Engineer: The target is a bacterial DUF433 domain-containing protein: MGGEACIRKTRIPVWLLVSYRCQGASDAHILEGHLDLSAADLVNAFSYADAHFDEIETAIREQEEA

The starting minibinder is: SLAKRLVRDAAAASKKHDTPMVRDIILDIDAALMYFGEVELKKAKGRHVSKRIKKETRKAFDDVIAKAKKAAKKYPEFKRIVKELKELRALVN

Co-folded model of the target and the binder:
Amino acid sequence: MGGEACIRKTRIPVWLLVSYRCQGASDAHILEGHLDLSAADLVNAFSYADAHFDEIETAIREQEEA
Amino acid sequence: SLAKRLVRDAAAASKKHDTPMVRDIILDIDAALMYFGEVELKKAKGRHVSKRIKKETRKAFDDVIAKAKKAAKKYPEFKRIVKELKELRALVN
Repeated sequence: MGGEACIRKTRIPVWLLVSYRCQGASDAHILEGHLDLSAADLVNAFSYADAHFDEIETAIREQEEA
Repeated sequence: SLAKRLVRDAAAASKKHDTPMVRDIILDIDAALMYFGEVELKKAKGRHVSKRIKKETRKAFDDVIAKAKKAAKKYPEFKRIVKELKELRALVN
């Protein structure tokens, strides 16, 4: 949404989910901490990230710089 | 924890008031919590937390606080949710 890839029906950028996983958060931990996030949402987000690796890596790097 | 309390209270409000307004707020709460958790994960690992991610996290909370304040006029349960959102927002430095 708004120029960055988000999970369908949510406003969570895909890069945030990838960043959580890279930092060692389990899928169960991610789902438990949110109201309307499903396992299917995670599968879709990670599939998108696999297909768009450079986009997601750039987004993570840009958020970490400054 | 404060984040767990927010999730509990928001879930209860969502079950009680299944409306487009409340559903919109729930989606924004999840986004704000995801940004908040990113900041907290980096802090826990002793990593740098960028000014950009702090700004985006504060914006996510400010956006949902504004919506939750409007919902509180119709649904008293959101008064506590606004307070919890403000408390979490205050932890973003």

Analyst: None of these binders has been made or tested, so all structures and binding effects are predictions.

Engineer: The binder's Met34, on helix 2, lies against target Ile12, Leu16, Leu17, Tyr20 and His34. Does changing methionine 34 to glutamate affect binding at all?

Analyst: Yes, it is predicted to weaken it. Glutamate keeps those neighbours and adds a hydrogen bond to His34, but burying a charge in this largely hydrophobic pocket probably costs more than the bond repays. The starting design remains our reference.

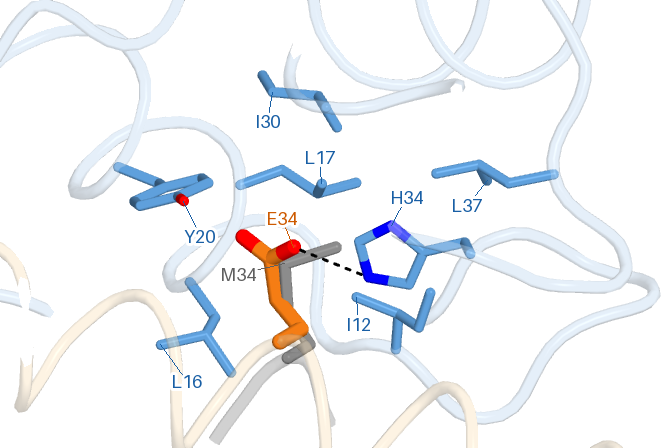
Methionine 34 to glutamate, with the old side chain gray, the new one orange and target residues, including Leu16, Tyr20 and His34, blue. Only one of the repeated predictions is pictured each time, with dashes for its possible hydrogen bonds; some don't hold up in repeat predictions, and the text doesn't count them.

Engineer: Binder Tyr35 touches target Pro13 and Leu16, while Arg52, on helix 3, meets target Gln63. True or false: tyrosine 35 to leucine with arginine 52 to asparagine costs binding.

Analyst: True, predicted binding drops. Asn52 hydrogen-bonds to Gln63 and reaches target Ala66, but Leu35 loses Pro13. The ring's broad surface may be missed, though either substitution could be responsible.

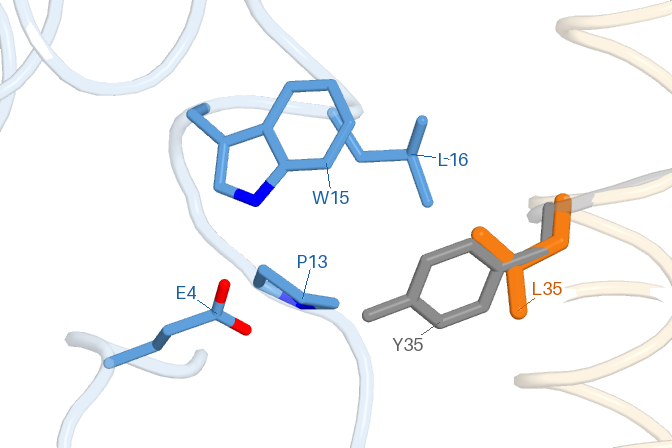
Tyrosine 35 to leucine, near target Pro13, Trp15 and Leu16.

Engineer: Binder Leu27 rests on target Arg11, and Met34 fills the pocket. Does leucine 27 to lysine with methionine 34 to glutamine make a stronger partner?

Analyst: No, a far weaker one is predicted, with no reliable bound arrangement. Lysine may repel Arg11, and glutamine may be too polar for the pocket.

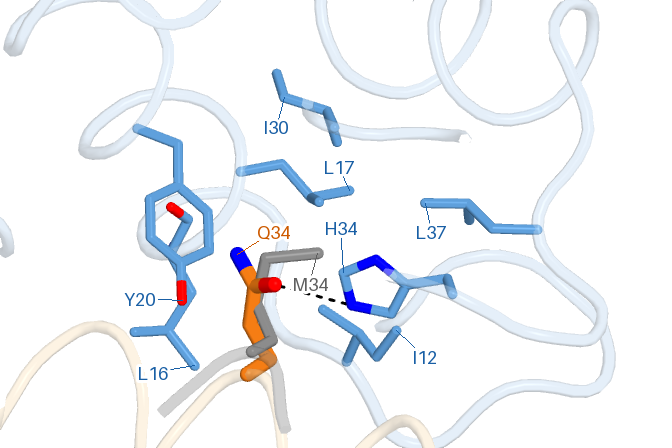
Methionine 34 to glutamine, near target Ile12, Leu16 and Tyr20.

Engineer: Binder Tyr35 covers target Pro13 and Leu16, and loop residue Arg47 forms a salt bridge with target Glu64. What is expected from tyrosine 35 to methionine with arginine 47 to asparagine?

Analyst: Probably greatly diminished binding. The complex is too uncertain to read contacts from, but removing both a ring and a charge pair is a plausible cause.

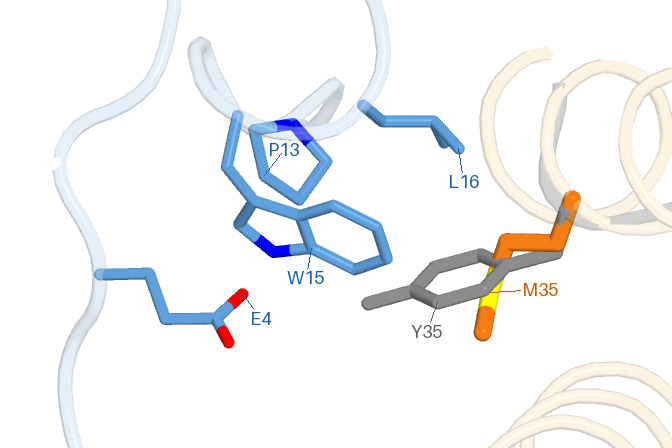
Tyrosine 35 to methionine, near target Pro13, Trp15 and Leu16.

Engineer: Binder Glu56, on helix 3, hydrogen-bonds to target Gln63 but sits near the like charge of target Glu4. Does glutamate 56 to serine do anything?

Analyst: Not really, it is predicted to be neutral. Serine makes no lasting contact, so the lost bond and the relieved repulsion may cancel. The reference stays.

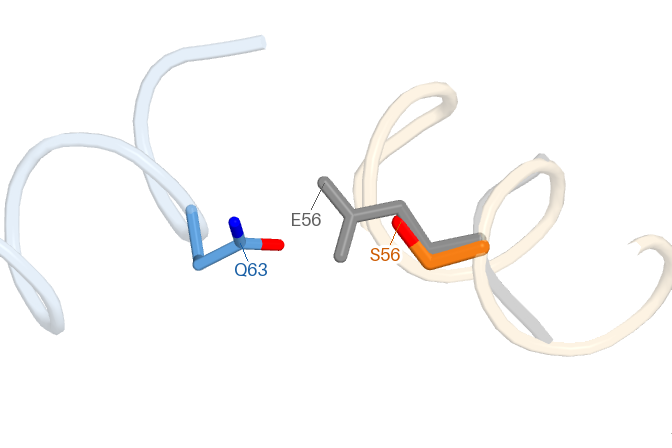
Glutamate 56 to serine, near target Gln63.

Engineer: Binder Leu27 leans on target Arg11, and Lys45 touches target Gln23 and bonds to its backbone. True or false: leucine 27 to asparagine with lysine 45 to phenylalanine loses binding.

Analyst: True, by prediction. Asn27 trades Arg11 for a hydrogen bond to the backbone of target Lys9, and Phe45 only grazes Gln23. The new bond apparently cannot cover the losses.

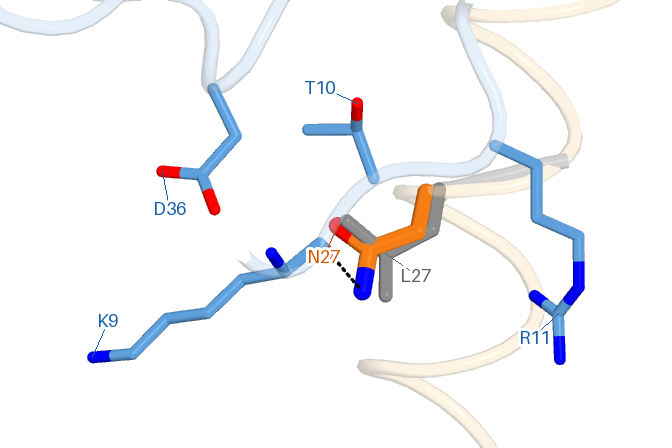
Leucine 27 to asparagine, near target Lys9 and Arg11.

Engineer: This step pairs methionine 34 to glutamate, in the pocket, with isoleucine 53 to threonine, where the binder touches target Trp15. Is that a stronger partner?

Analyst: No, a weaker one is predicted. Thr53 leaves Trp15 and hydrogen-bonds to target Gln63. Glu34 again puts a charge in the pocket, which was unfavorable even alone.

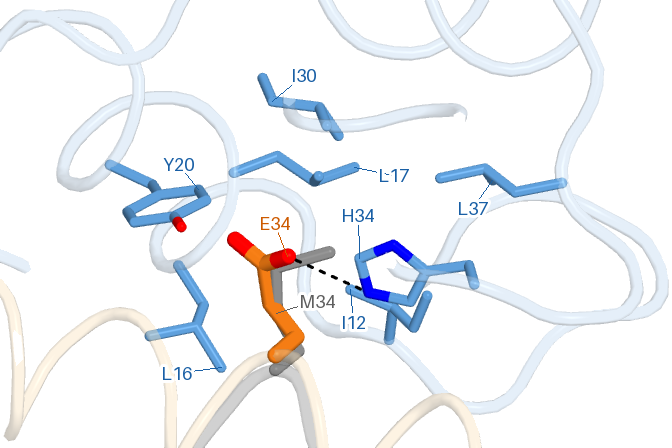
Methionine 34 to glutamate, near target Leu16, Tyr20 and His34.

Engineer: Binder Glu38, on helix 2, touches target Leu16 and hydrogen-bonds to Ser19, Gln23 and, through its backbone, Tyr20. Binder Glu56 bonds to target Gln63. What should glutamate 38 to methionine with glutamate 56 to asparagine do?

Analyst: Improved binding is expected, and this becomes the reference. Met38 lies across all four of those neighbours, while Asn56 keeps the Gln63 bond without repelling target Glu4. Better packing and less negative charge may both contribute.

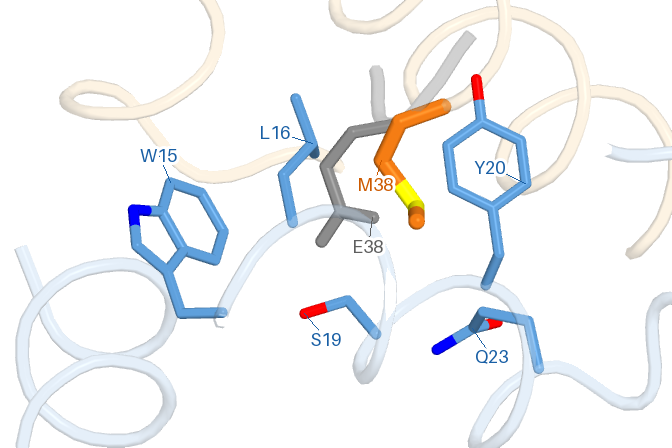
Glutamate 38 to methionine, near target Leu16, Ser19, Tyr20 and Gln23.

Engineer: Binder Leu27 still meets target Arg11, and Met34 now also reaches target Ile30. Does leucine 27 to phenylalanine with methionine 34 to proline change binding?

Analyst: Not really, the prediction is about level, so neither is kept. Phe27 holds on to Arg11, and Pro34 touches only target Leu16, Tyr20 and His34. Proline is at least nonpolar, but it usually strains helices, and the contacts don't explain this tolerance.

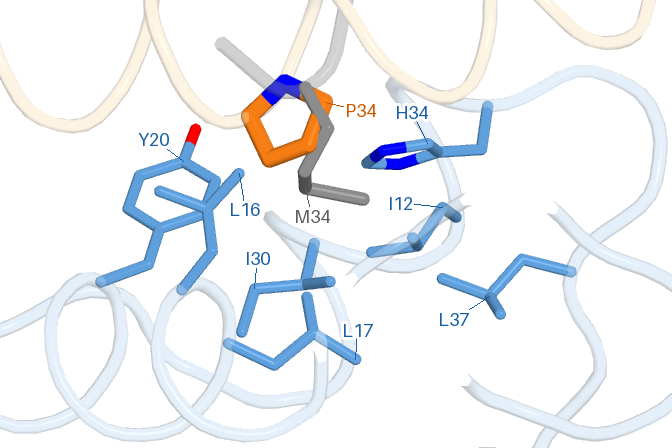
Methionine 34 to proline, near target Leu16, Tyr20 and His34.

Engineer: Binder Leu33 just brushes target Tyr20, Gly33 and His34. True or false: leucine 33 to tyrosine costs binding.

Analyst: False, predicted binding is retained, and the reference stands. Tyrosine settles against Gly33 and His34, but binder Ala10 and Ile29 lose target Leu35, perhaps an even trade.

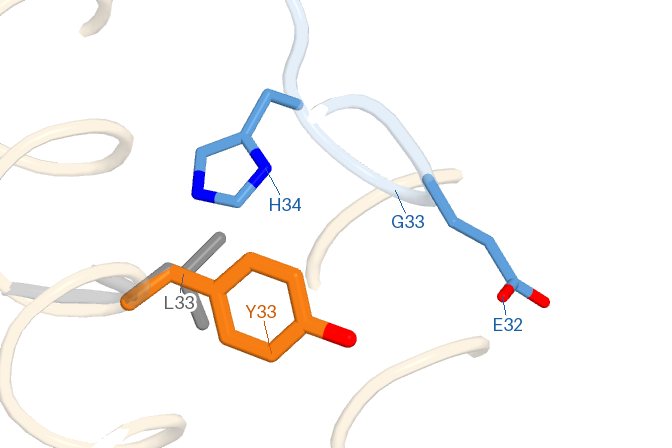
Leucine 33 to tyrosine, near target Glu32, Gly33 and His34.

Engineer: Binder Tyr35 now covers target Pro13, Trp15 and Leu16, and Leu41 meets target Tyr20 and Gln23. Does tyrosine 35 to lysine with leucine 41 to glutamine give a stronger partner?

Analyst: No, a far weaker one is predicted, and no convincing complex emerges. Polar side chains probably cover these largely hydrophobic surfaces poorly.

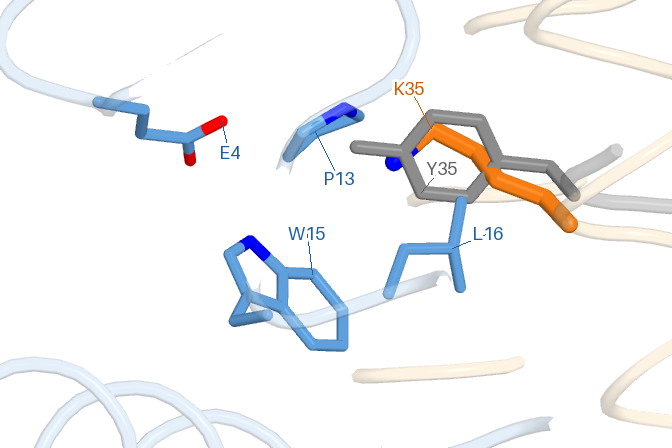
Tyrosine 35 to lysine, near target Pro13, Trp15 and Leu16.

Engineer: Binder Val7, on helix 1, touches target Leu35, and Met38 spans target Leu16, Ser19, Tyr20 and Gln23. What is expected from valine 7 to alanine with methionine 38 to histidine?

Analyst: A large predicted improvement, so both enter the reference. His38 sits against Leu16, Ser19 and Tyr20 and hydrogen-bonds to Ser19, which may suit this partly polar patch. Ala7 hardly reaches Leu35, but binder Ala11 now does. Neither substitution's share is isolated.

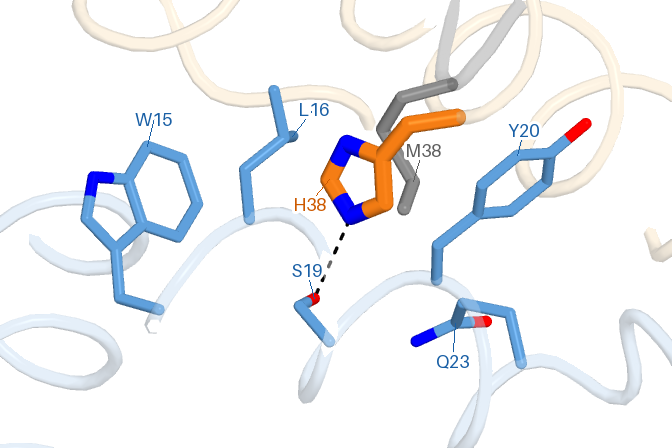
Methionine 38 to histidine, near target Leu16, Ser19 and Tyr20.

Engineer: Asp18, in a binder loop, has no stable contact with the target. Does aspartate 18 to proline matter?

Analyst: Not really, it is modelled as neutral and is not kept. Proline makes no lasting contact either, presumably because this position lies outside the interface.

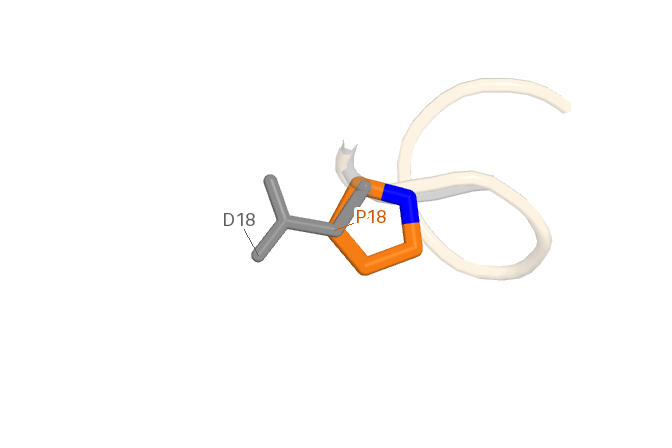
Aspartate 18 to proline, with no target residue close enough to draw.

Engineer: Binder Arg47 now hydrogen-bonds to target Gln23. True or false: arginine 47 to leucine costs binding.

Analyst: True, computed binding falls. Leucine only skims Gln23, and its side chain cannot hydrogen-bond, which likely explains the loss even though binder His38 picks up a bond there.

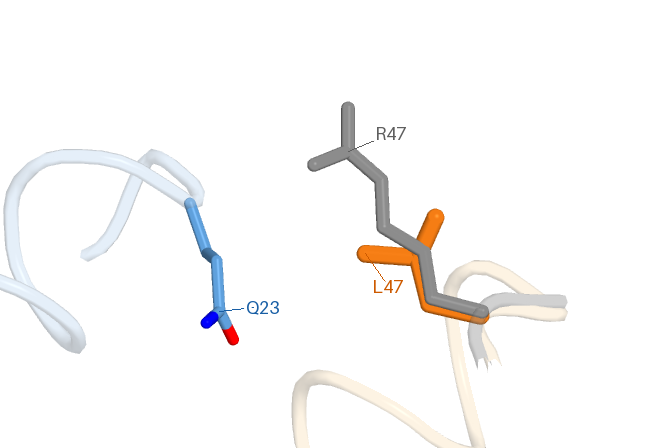
Arginine 47 to leucine, near target Gln23.

Engineer: Binder Ala7 scarcely reaches target Gly33 and Leu35. Does alanine 7 to leucine give a stronger partner than the reference?

Analyst: Yes, a stronger one is predicted, and it becomes the reference. Leucine rests against target Gly33, His34 and Leu35, probably filling space that alanine leaves empty. Binder Arg23 also gains a salt bridge with target Asp36.

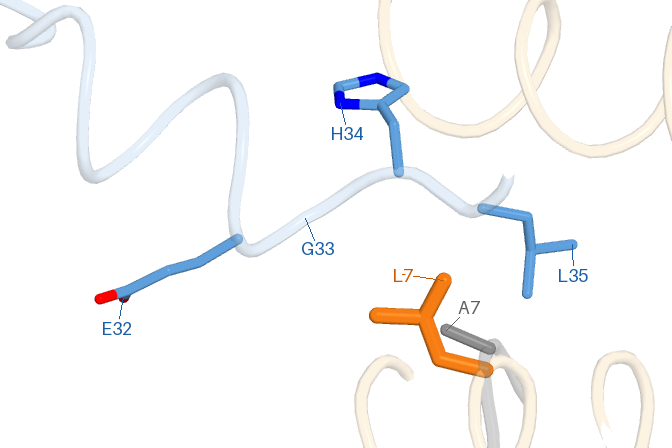
Alanine 7 to leucine, near target Gly33, His34 and Leu35.

Engineer: Binder Asp30 touches target His34 and Leu35 and hydrogen-bonds to the backbone of Leu35 and Asp36. Binder His38 bonds to target Ser19. What should aspartate 30 to glycine with histidine 38 to phenylalanine do?

Analyst: Greatly diminished binding is expected. Gly30 loses those backbone bonds and may loosen the helix. Phe38 covers its patch but cannot bond to Ser19. Either loss could matter.

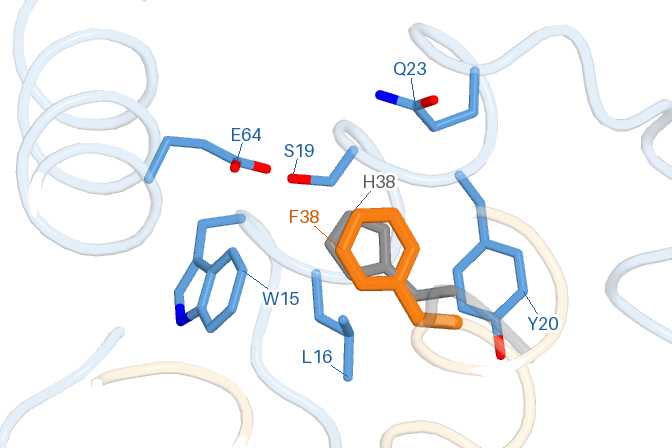
Histidine 38 to phenylalanine, near target Leu16, Ser19, Tyr20 and Gln23.

Engineer: Binder Leu33 grazes target Gly33 and His34, and Tyr35 covers target Pro13, Trp15 and Leu16. Does leucine 33 to isoleucine with tyrosine 35 to histidine affect binding?

Analyst: Yes, it sharply weakens predicted binding. Ile33 meets His34, but His35 retains only Leu16. The smaller, more polar ring may fit poorly, though its effect is not isolated.

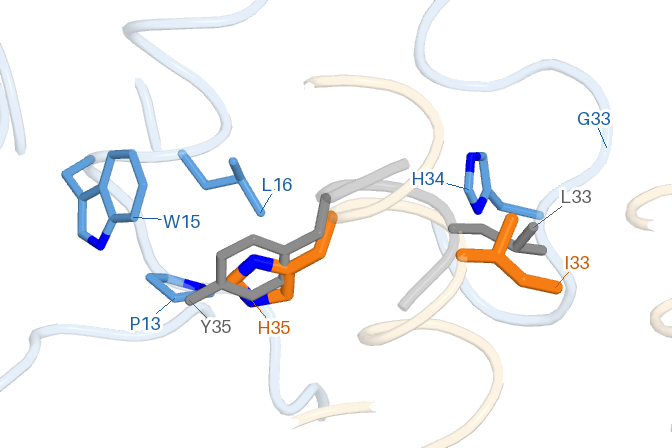
Tyrosine 35 to histidine and leucine 33 to isoleucine, near target Pro13, Trp15, Leu16 and His34.

Engineer: Binder Leu33 skims target Gly33 and His34, while His38 lies on target Leu16, Ser19 and Tyr20. True or false: leucine 33 to arginine with histidine 38 to glycine costs binding.

Analyst: True, and the predicted loss is large. Arg33 hydrogen-bonds to the backbone of Gly33, but Gly38 offers only a backbone bond to Tyr20. Uncovering that patch plausibly hurts, though arginine may contribute.

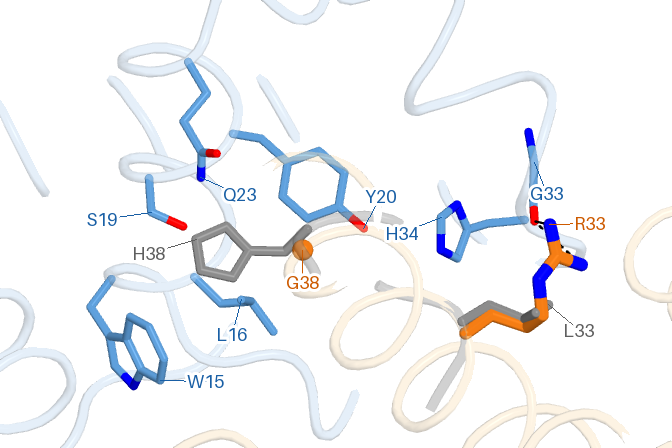
Histidine 38 to glycine and leucine 33 to arginine, near target Leu16, Ser19, Tyr20 and Gly33.

Engineer: Which design comes out best?

Analyst: The one carrying valine 7 to leucine, glutamate 38 to histidine and glutamate 56 to asparagine. It is predicted to bind far better than the start, with a confidently modelled interface: SLAKRLLRDAAAASKKHDTPMVRDIILDIDAALMYFGHVELKKAKGRHVSKRIKKNTRKAFDDVIAKAKKAAKKYPEFKRIVKELKELRALVN

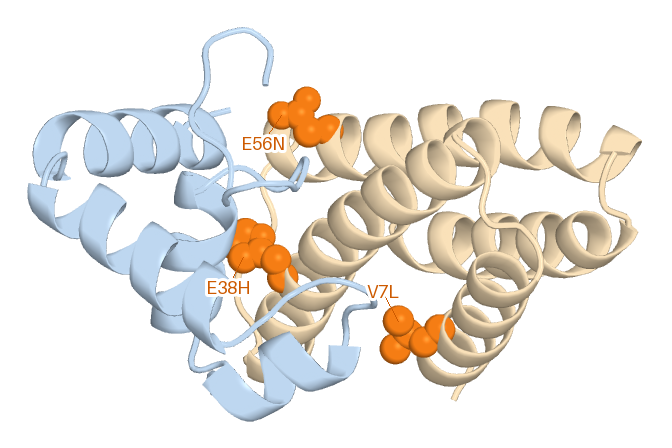
The final complex, with the target pale blue, the binder pale orange and side chains that differ from the start as orange spheres.

Engineer: What does this target want from a binder?

Analyst: The predictions favor an interface carried by helix 2, with nonpolar Met34 in the pocket beside target Leu16 and Tyr20, Tyr35 over target Pro13 and Trp15, and Leu41 against target Tyr20. At binder position 38, the best design combines packing with a hydrogen bond to target Ser19. On helix 1, leucine at position 7 suits the target's Gly33 to Leu35 stretch better than alanine.

Around that core, they favor polar partners: Asp24 and Asp28 for target Arg11, Asp30 for the target backbone at Leu35 and Asp36, Arg47 for target Gln23, and Asn56 for target Gln63.

They argue against glutamate at binder position 34 and leucine at 47. Every step that replaces Tyr35, His38 or Asp30 also lowers predicted binding, though always alongside another substitution, so those warnings are less certain.